# Designing a minibinder for a bacterial GYD domain-containing protein

Target sequence: MRYLLESPHTKEECLRELDEILEEGADVLNKFNWACASGEHTGYAIVDARDESEVLTMVPAFIRNKAKIIKLAQFTPEQIRSFH

Starting binder sequence: NSGYTIRIFMGEDGGRDRVVAEVSRPSGEEILQLLFIFDKNGRLLHLFPEYTEDVAPIFEEQLPTLRKARFSARYTREFLDELEDFIRKLEAAQ

A model of the two together, with the target as the first chain:
Amino acid sequence: MRYLLESPHTKEECLRELDEILEEGADVLNKFNWACASGEHTGYAIVDARDESEVLTMVPAFIRNKAKIIKLAQFTPEQIRSFH
Amino acid sequence: NSGYTIRIFMGEDGGRDRVVAEVSRPSGEEILQLLFIFDKNGRLLHLFPEYTEDVAPIFEEQLPTLRKARFSARYTREFLDELEDFIRKLEAAQ
């Protein structure tokens, strides 16, 4: 299943979160998009996983309680056209 | 067909709509993934990922159309048609 992981953090938590995610792996870190330019301190990652528990493991433990996971529903253009 | 596949993923939470548009080669290789995040008023908050120099002009040309299409996210068909056109133009530019 596909999820959007949102990992909000404070400005003070930012470097620690980046360091800890990098410790998980550069490939893990590369899945995140960071909203720093807008002033919103949130990381966004699109993740394929079995369930939300697996997605949460990408978030460092110290900030995991702030994480939000949104299950994404898939639509192809062809599927939508076939229904209408 | 020998063309690309286009997949649209949508989710909503806390009044924010999330839209992911994904383009893959027939091989399964993903060549483009766009994440749109809208606020509670339907305004575009974020658009990821960073543009490459090759596609930035096309993306900027189409942004007004995509911004207008955000109101169609509640009318899924129109939004998807506009997004599909945008992706097709990006494909043609590559």

All structures and changes in binding described here are computed predictions, not measurements.

## Around target K68 and I70

Q: Binder D13, on the first strand, lies against target K68 and I70 and salt-bridges to K68, while L35 rests on target L4 and Y44. What does D13E+L35E do?

A: The mutant comes out far behind the starting design, our baseline, in the prediction. It cannot be placed reliably on the target. Burying a charge in place of L35 may be costly, but neither replacement is tested alone.

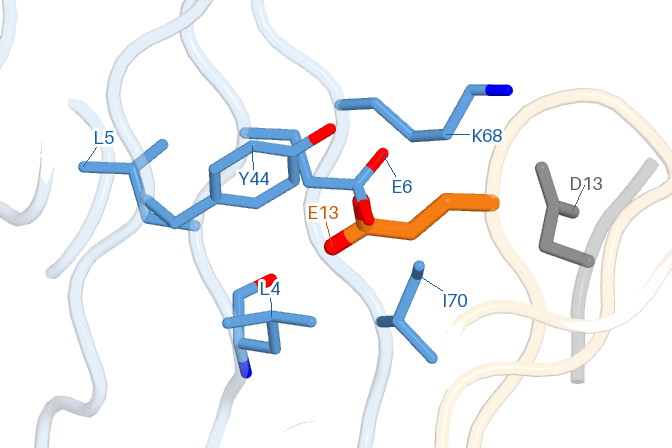
D13E near target K68 and I70, with the mutant overlaid on the earlier pose (old side chain gray, new orange, target residues blue). These views use one predicted model apiece and draw its polar contacts as dashes; the text follows the consensus of the predictions, so the two can differ.

Q: What if D13R reverses the charge facing target K68?

A: It outperforms the baseline in silico by a large margin and takes its place. R13 still lies against K68 and I70 and adds a hydrogen bond to the backbone of target I69. The salt bridge seems dispensable, and a less acidic, more nonpolar contact may suit this spot.

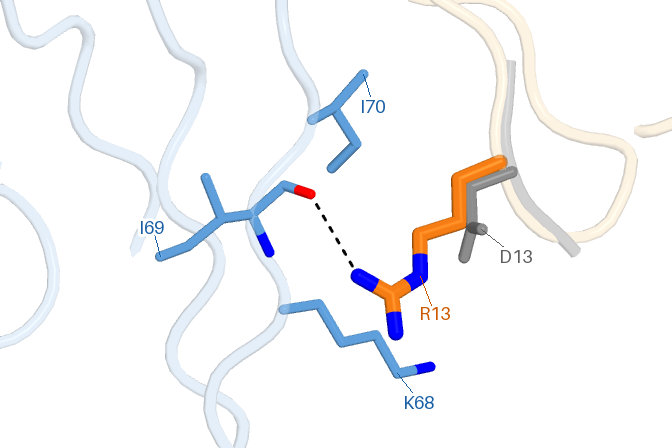
D13R with target K68, I69 and I70.

## Polar contacts and the sheet face

Q: Binder E22, on the second strand, forms a salt bridge with target R2. How does E22Q fare?

A: It draws level in the prediction, so E22 stays. Glutamine hydrogen-bonds to R2, which suggests that a neutral polar partner is enough.

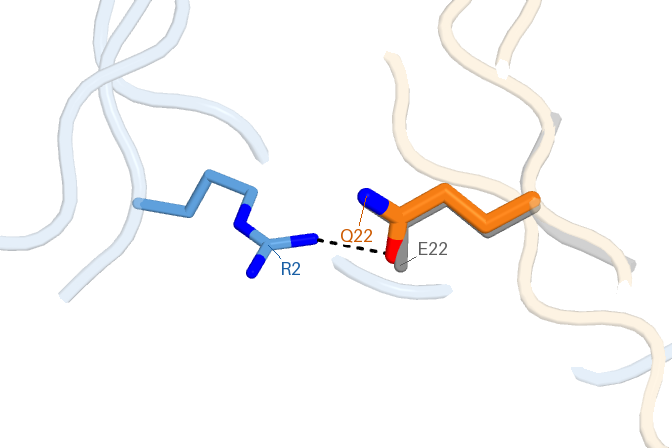
E22Q beside target R2.

Q: On the binder's second helix, D81 pairs with the charge of target R81. What follows from D81S?

A: The computed result hardly moves, and D81 is kept. Serine makes no lasting target contact, but binder E84 also pairs with R81 and may cover the loss.

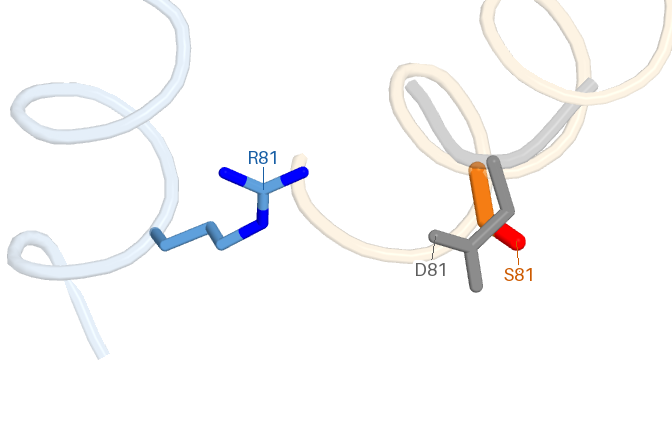
D81S beside target R81.

Q: Binder I37, on the third strand, rests on target Y44. What happens with I37Y?

A: This mutant underperforms in silico and is dropped. Tyrosine touches Y44 and hydrogen-bonds to target E6, but binder R13 loses its bond to target I69 and binder R16 its salt bridge to target E40. The larger ring may disturb its neighbors.

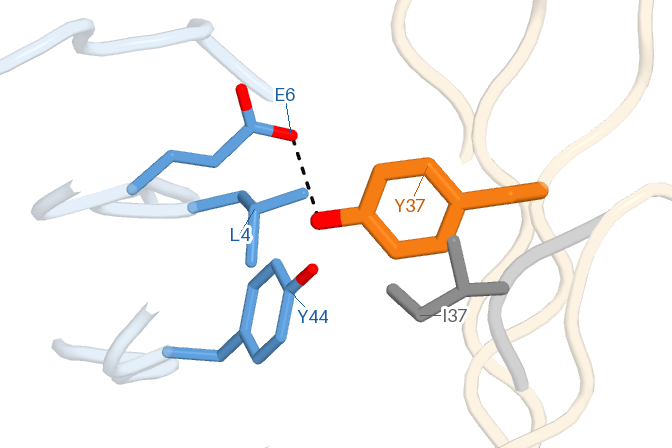
I37Y with target L4, E6 and Y44.

Q: Binder R7 sits near the like charge of target R2, while R18 touches target L4 and I70 and salt-bridges to E6. What about R7Q+R18K?

A: The prediction is about even, and the baseline stands. Q7 only grazes target Q74, while K18 keeps L4 and the E6 bridge but loses I70. Either positive residue seems to serve, though the two replacements could offset each other.

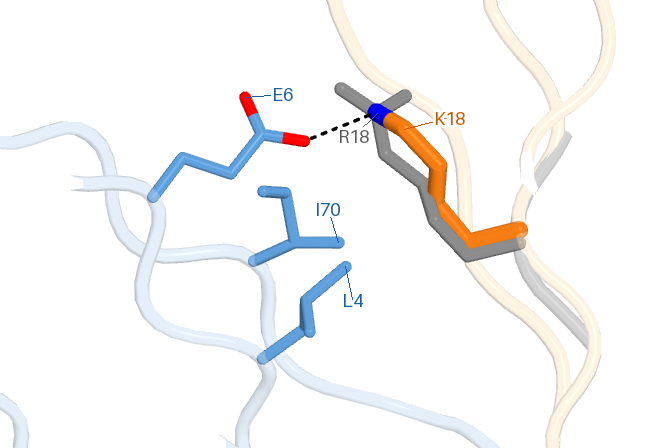
R18K with target L4, E6 and I70.

## The binder's first strand and second helix

Q: Binder F9 nestles against target R2, L72 and Q74. How does F9L compare?

A: It comes out behind in the prediction, so F9 remains. Leucine touches the same residues, leaving no obvious explanation, though a flat aromatic ring may fill the space better.

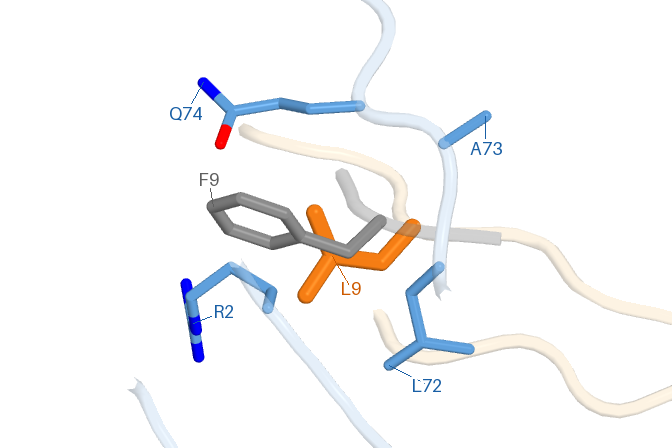
F9L among target R2, L72, A73 and Q74.

Q: Binder G11 only brushes target I70, K71 and L72. What does G11W bring?

A: It ties in silico and is not adopted. Tryptophan settles on I70 and binder E12 gains a backbone hydrogen bond with K71, but binder R13 loses its contacts with target K68, I69 and I70. Gains and losses may cancel.

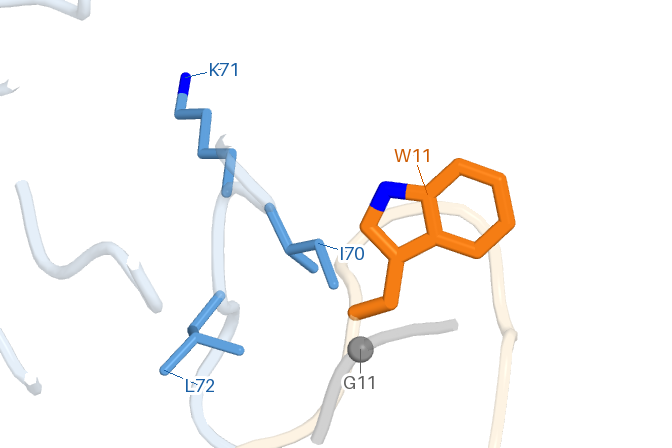
G11W with target I70, K71 and L72.

Q: Binder F9 touches target R2, L72 and Q74, and helix residue L80 touches target P77, I80 and R81. What comes of F9V+L80Y?

A: The pair falls far behind in the prediction and is discarded. V9 loses R2 while reaching target A73, Y80 keeps only P77, and binder R13 loses its contacts. Both sites probably fit less well, but the blame cannot be divided.

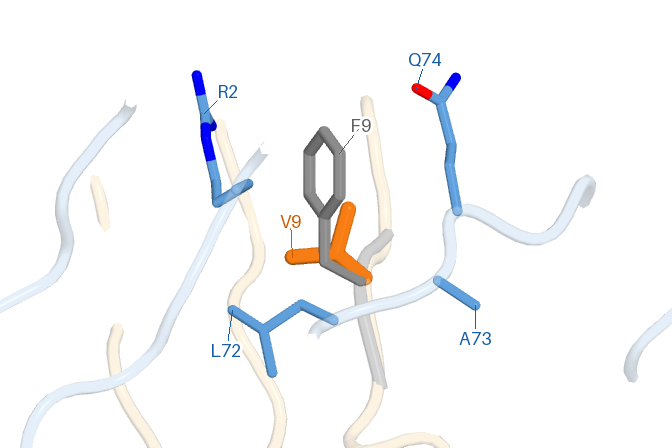
F9V among target R2, L72, A73 and Q74.

Q: Binder R74, on the second helix, makes only glancing contact with target H84. Does R74K matter?

A: Predicted binding is essentially unchanged, and R74 stays. Lysine has no persistent target contact, so the position appears peripheral.

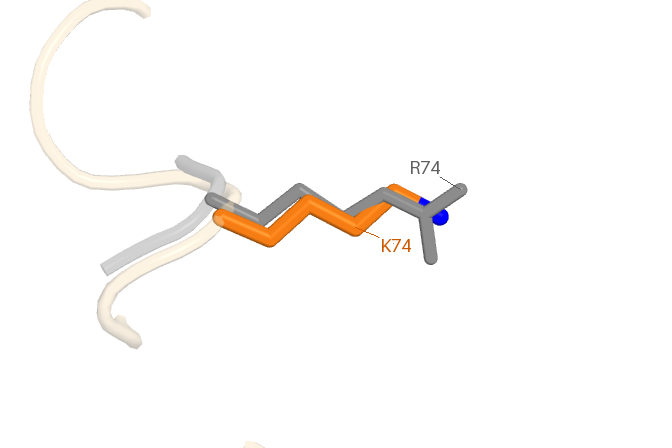
R74K, with no target residue close enough to draw.

Q: Binder G11 skims target I70, K71 and L72. How does G11L do?

A: It underperforms the baseline in silico, so glycine is retained. Leucine rests on I70 and binder E12 salt-bridges to K71, while binder R13 again loses its contacts. Bulk here seems to displace R13, but the contacts do not clearly show why tryptophan fares better.

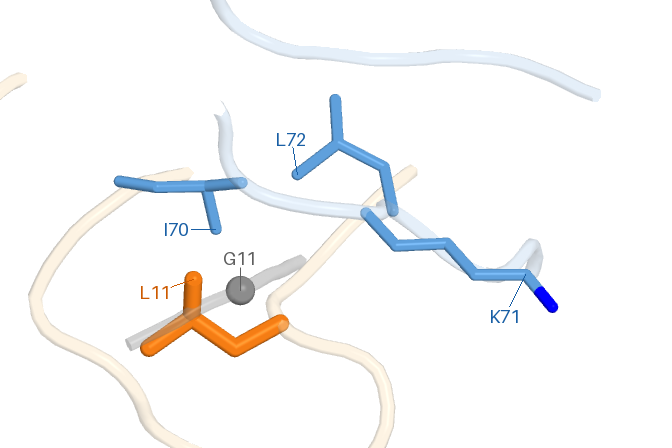
G11L with target I70, K71 and L72.

Q: Binder M10 shares a backbone hydrogen bond with target A73 and touches target F75 and I80. Binder A73 has a backbone hydrogen bond to target H84. What does M10L+A73E do?

A: Neither side pulls ahead in the prediction, and the baseline holds. L10 keeps the backbone bond and F75 but loses I80, while E73 has no stable contact. The lost contacts appear to count for little.

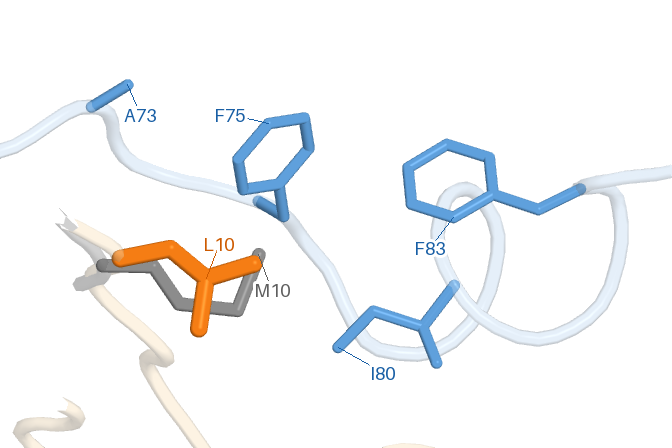
M10L with target A73, F75, I80 and F83.

Q: And M10L alone, at that same contact with target A73, F75 and I80?

A: This too is level in silico, so M10 stays. Leucine again keeps F75 and the backbone bond, which needs no particular side chain. Together, these mutants suggest that A73E is also roughly neutral.

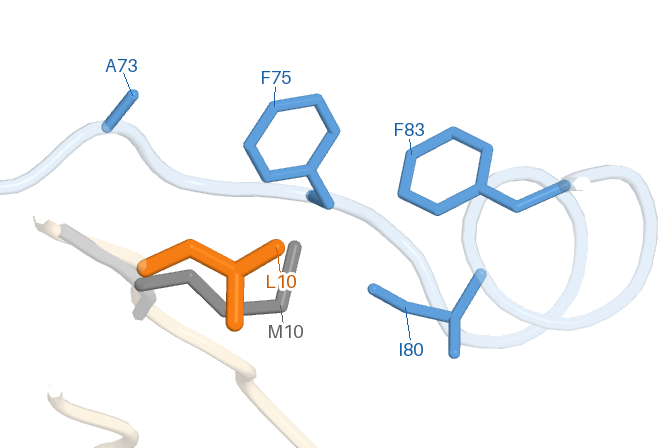
M10L alone, with target A73, F75, I80 and F83.

Q: Binder T76, on the second helix, leans on target I80. What is the effect of T76L?

A: The mutant comes out ahead in the prediction and becomes the baseline. L76 lies against target F83 instead. A longer, wholly nonpolar side chain probably suits that aromatic ring, and leucine also favors helices.

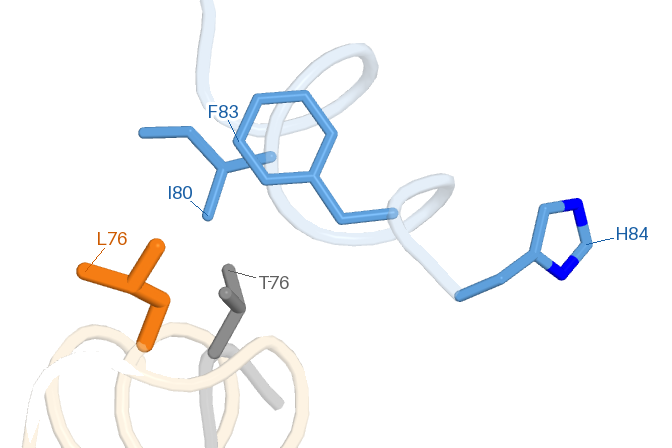
T76L with target I80, F83 and H84.

## Across the binder's sheet

Q: Binder R13 now just rests on target K68 and I70, and E50, on the fourth strand, has no regular target contact. How does R13I+E50R fare?

A: It outperforms the baseline in silico, and both replacements are carried forward. I13 keeps K68 and I70, so packing there needs no charge. R50 hydrogen-bonds to target N33 and the backbone of N30 and F32. These new bonds plausibly help, but neither replacement is isolated.

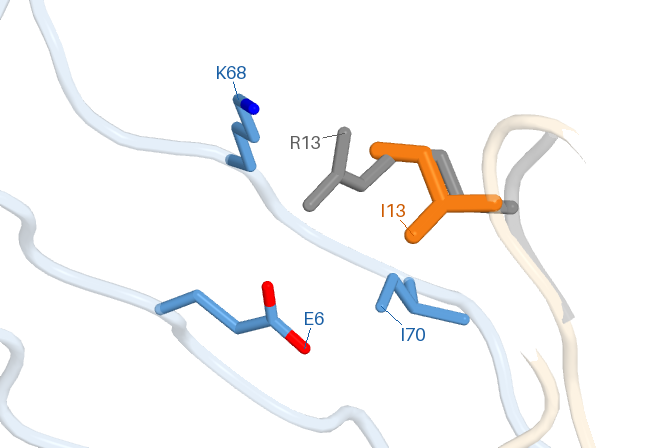
R13I with target E6, K68 and I70.

Q: Binder R18 touches target L4 and salt-bridges to E6. What does R18E do?

A: The prediction puts it behind, and R18 stays. Glutamate still touches L4 but brings a like charge close to E6. Since lysine was tolerated, positive charge is probably what counts.

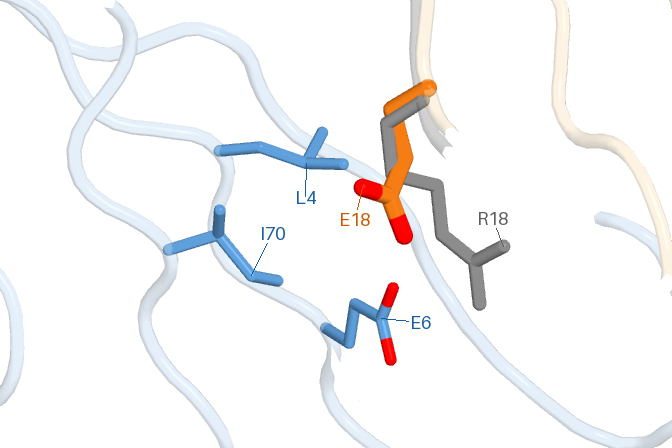
R18E with target L4, E6 and I70.

Q: Binder F48, on the fourth strand, covers target N33, W34, A35 and Y44. What happens with F48I?

A: It underperforms in silico and is set aside. Isoleucine keeps only N33 and Y44, and binder H46 loses its packing against target A35 and Y44. This broad patch seems to need the ring.

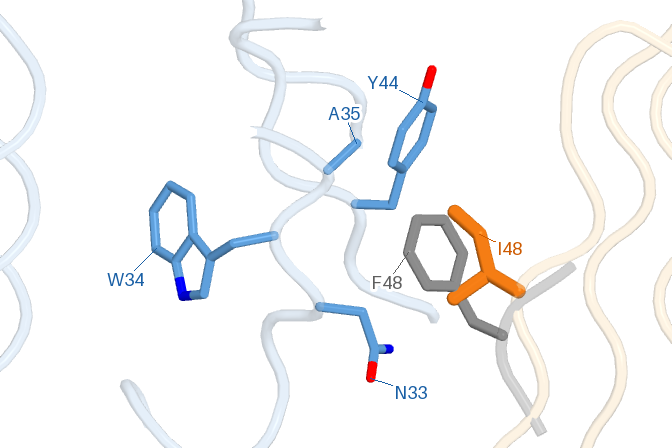
F48I with target N33, W34, A35 and Y44.

## The whole interface

The best design carries D13I+E50R+T76L and comes out far ahead of the start in the prediction, with a confidently modelled interface.

Final binder sequence: NSGYTIRIFMGEIGGRDRVVAEVSRPSGEEILQLLFIFDKNGRLLHLFPRYTEDVAPIFEEQLPTLRKARFSARYLREFLDELEDFIRKLEAAQ

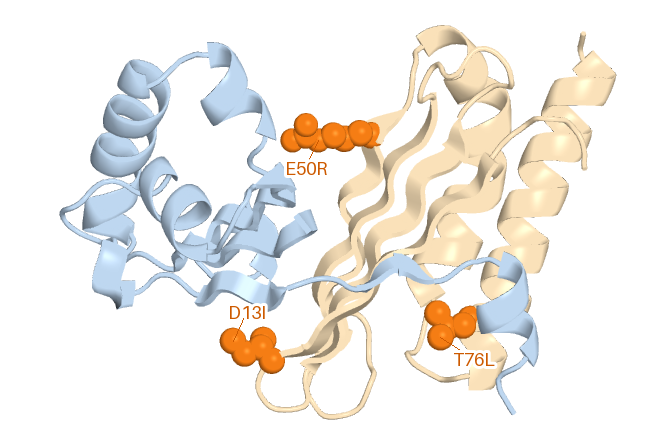
The final complex, with the target pale blue, the binder pale orange and side chains that differ from the start as orange spheres.

The predictions favor a binder whose first strand pairs, through the backbone of I8 and M10, with target F75 and A73. They favor aromatic rings at binder 9, against target R2, L72 and Q74, and at binder 48, over target N33 to A35 and Y44. Binder 18 needs a positive charge for target E6, and leucine suits binder 76, beside target F83. At binder 13, arginine is preferred to aspartate against target K68 and I70, and isoleucine does well together with R50, which bonds to the target around N33.

Binder 10, 22, 74 and 81 tolerate the replacements tried. The predictions discourage smaller aliphatic residues at 9 or 48, an acid at 18, tyrosine at 37 and added bulk at 11, which at best breaks even. Keeping L35 and L80 is prudent, though each was replaced only alongside another residue.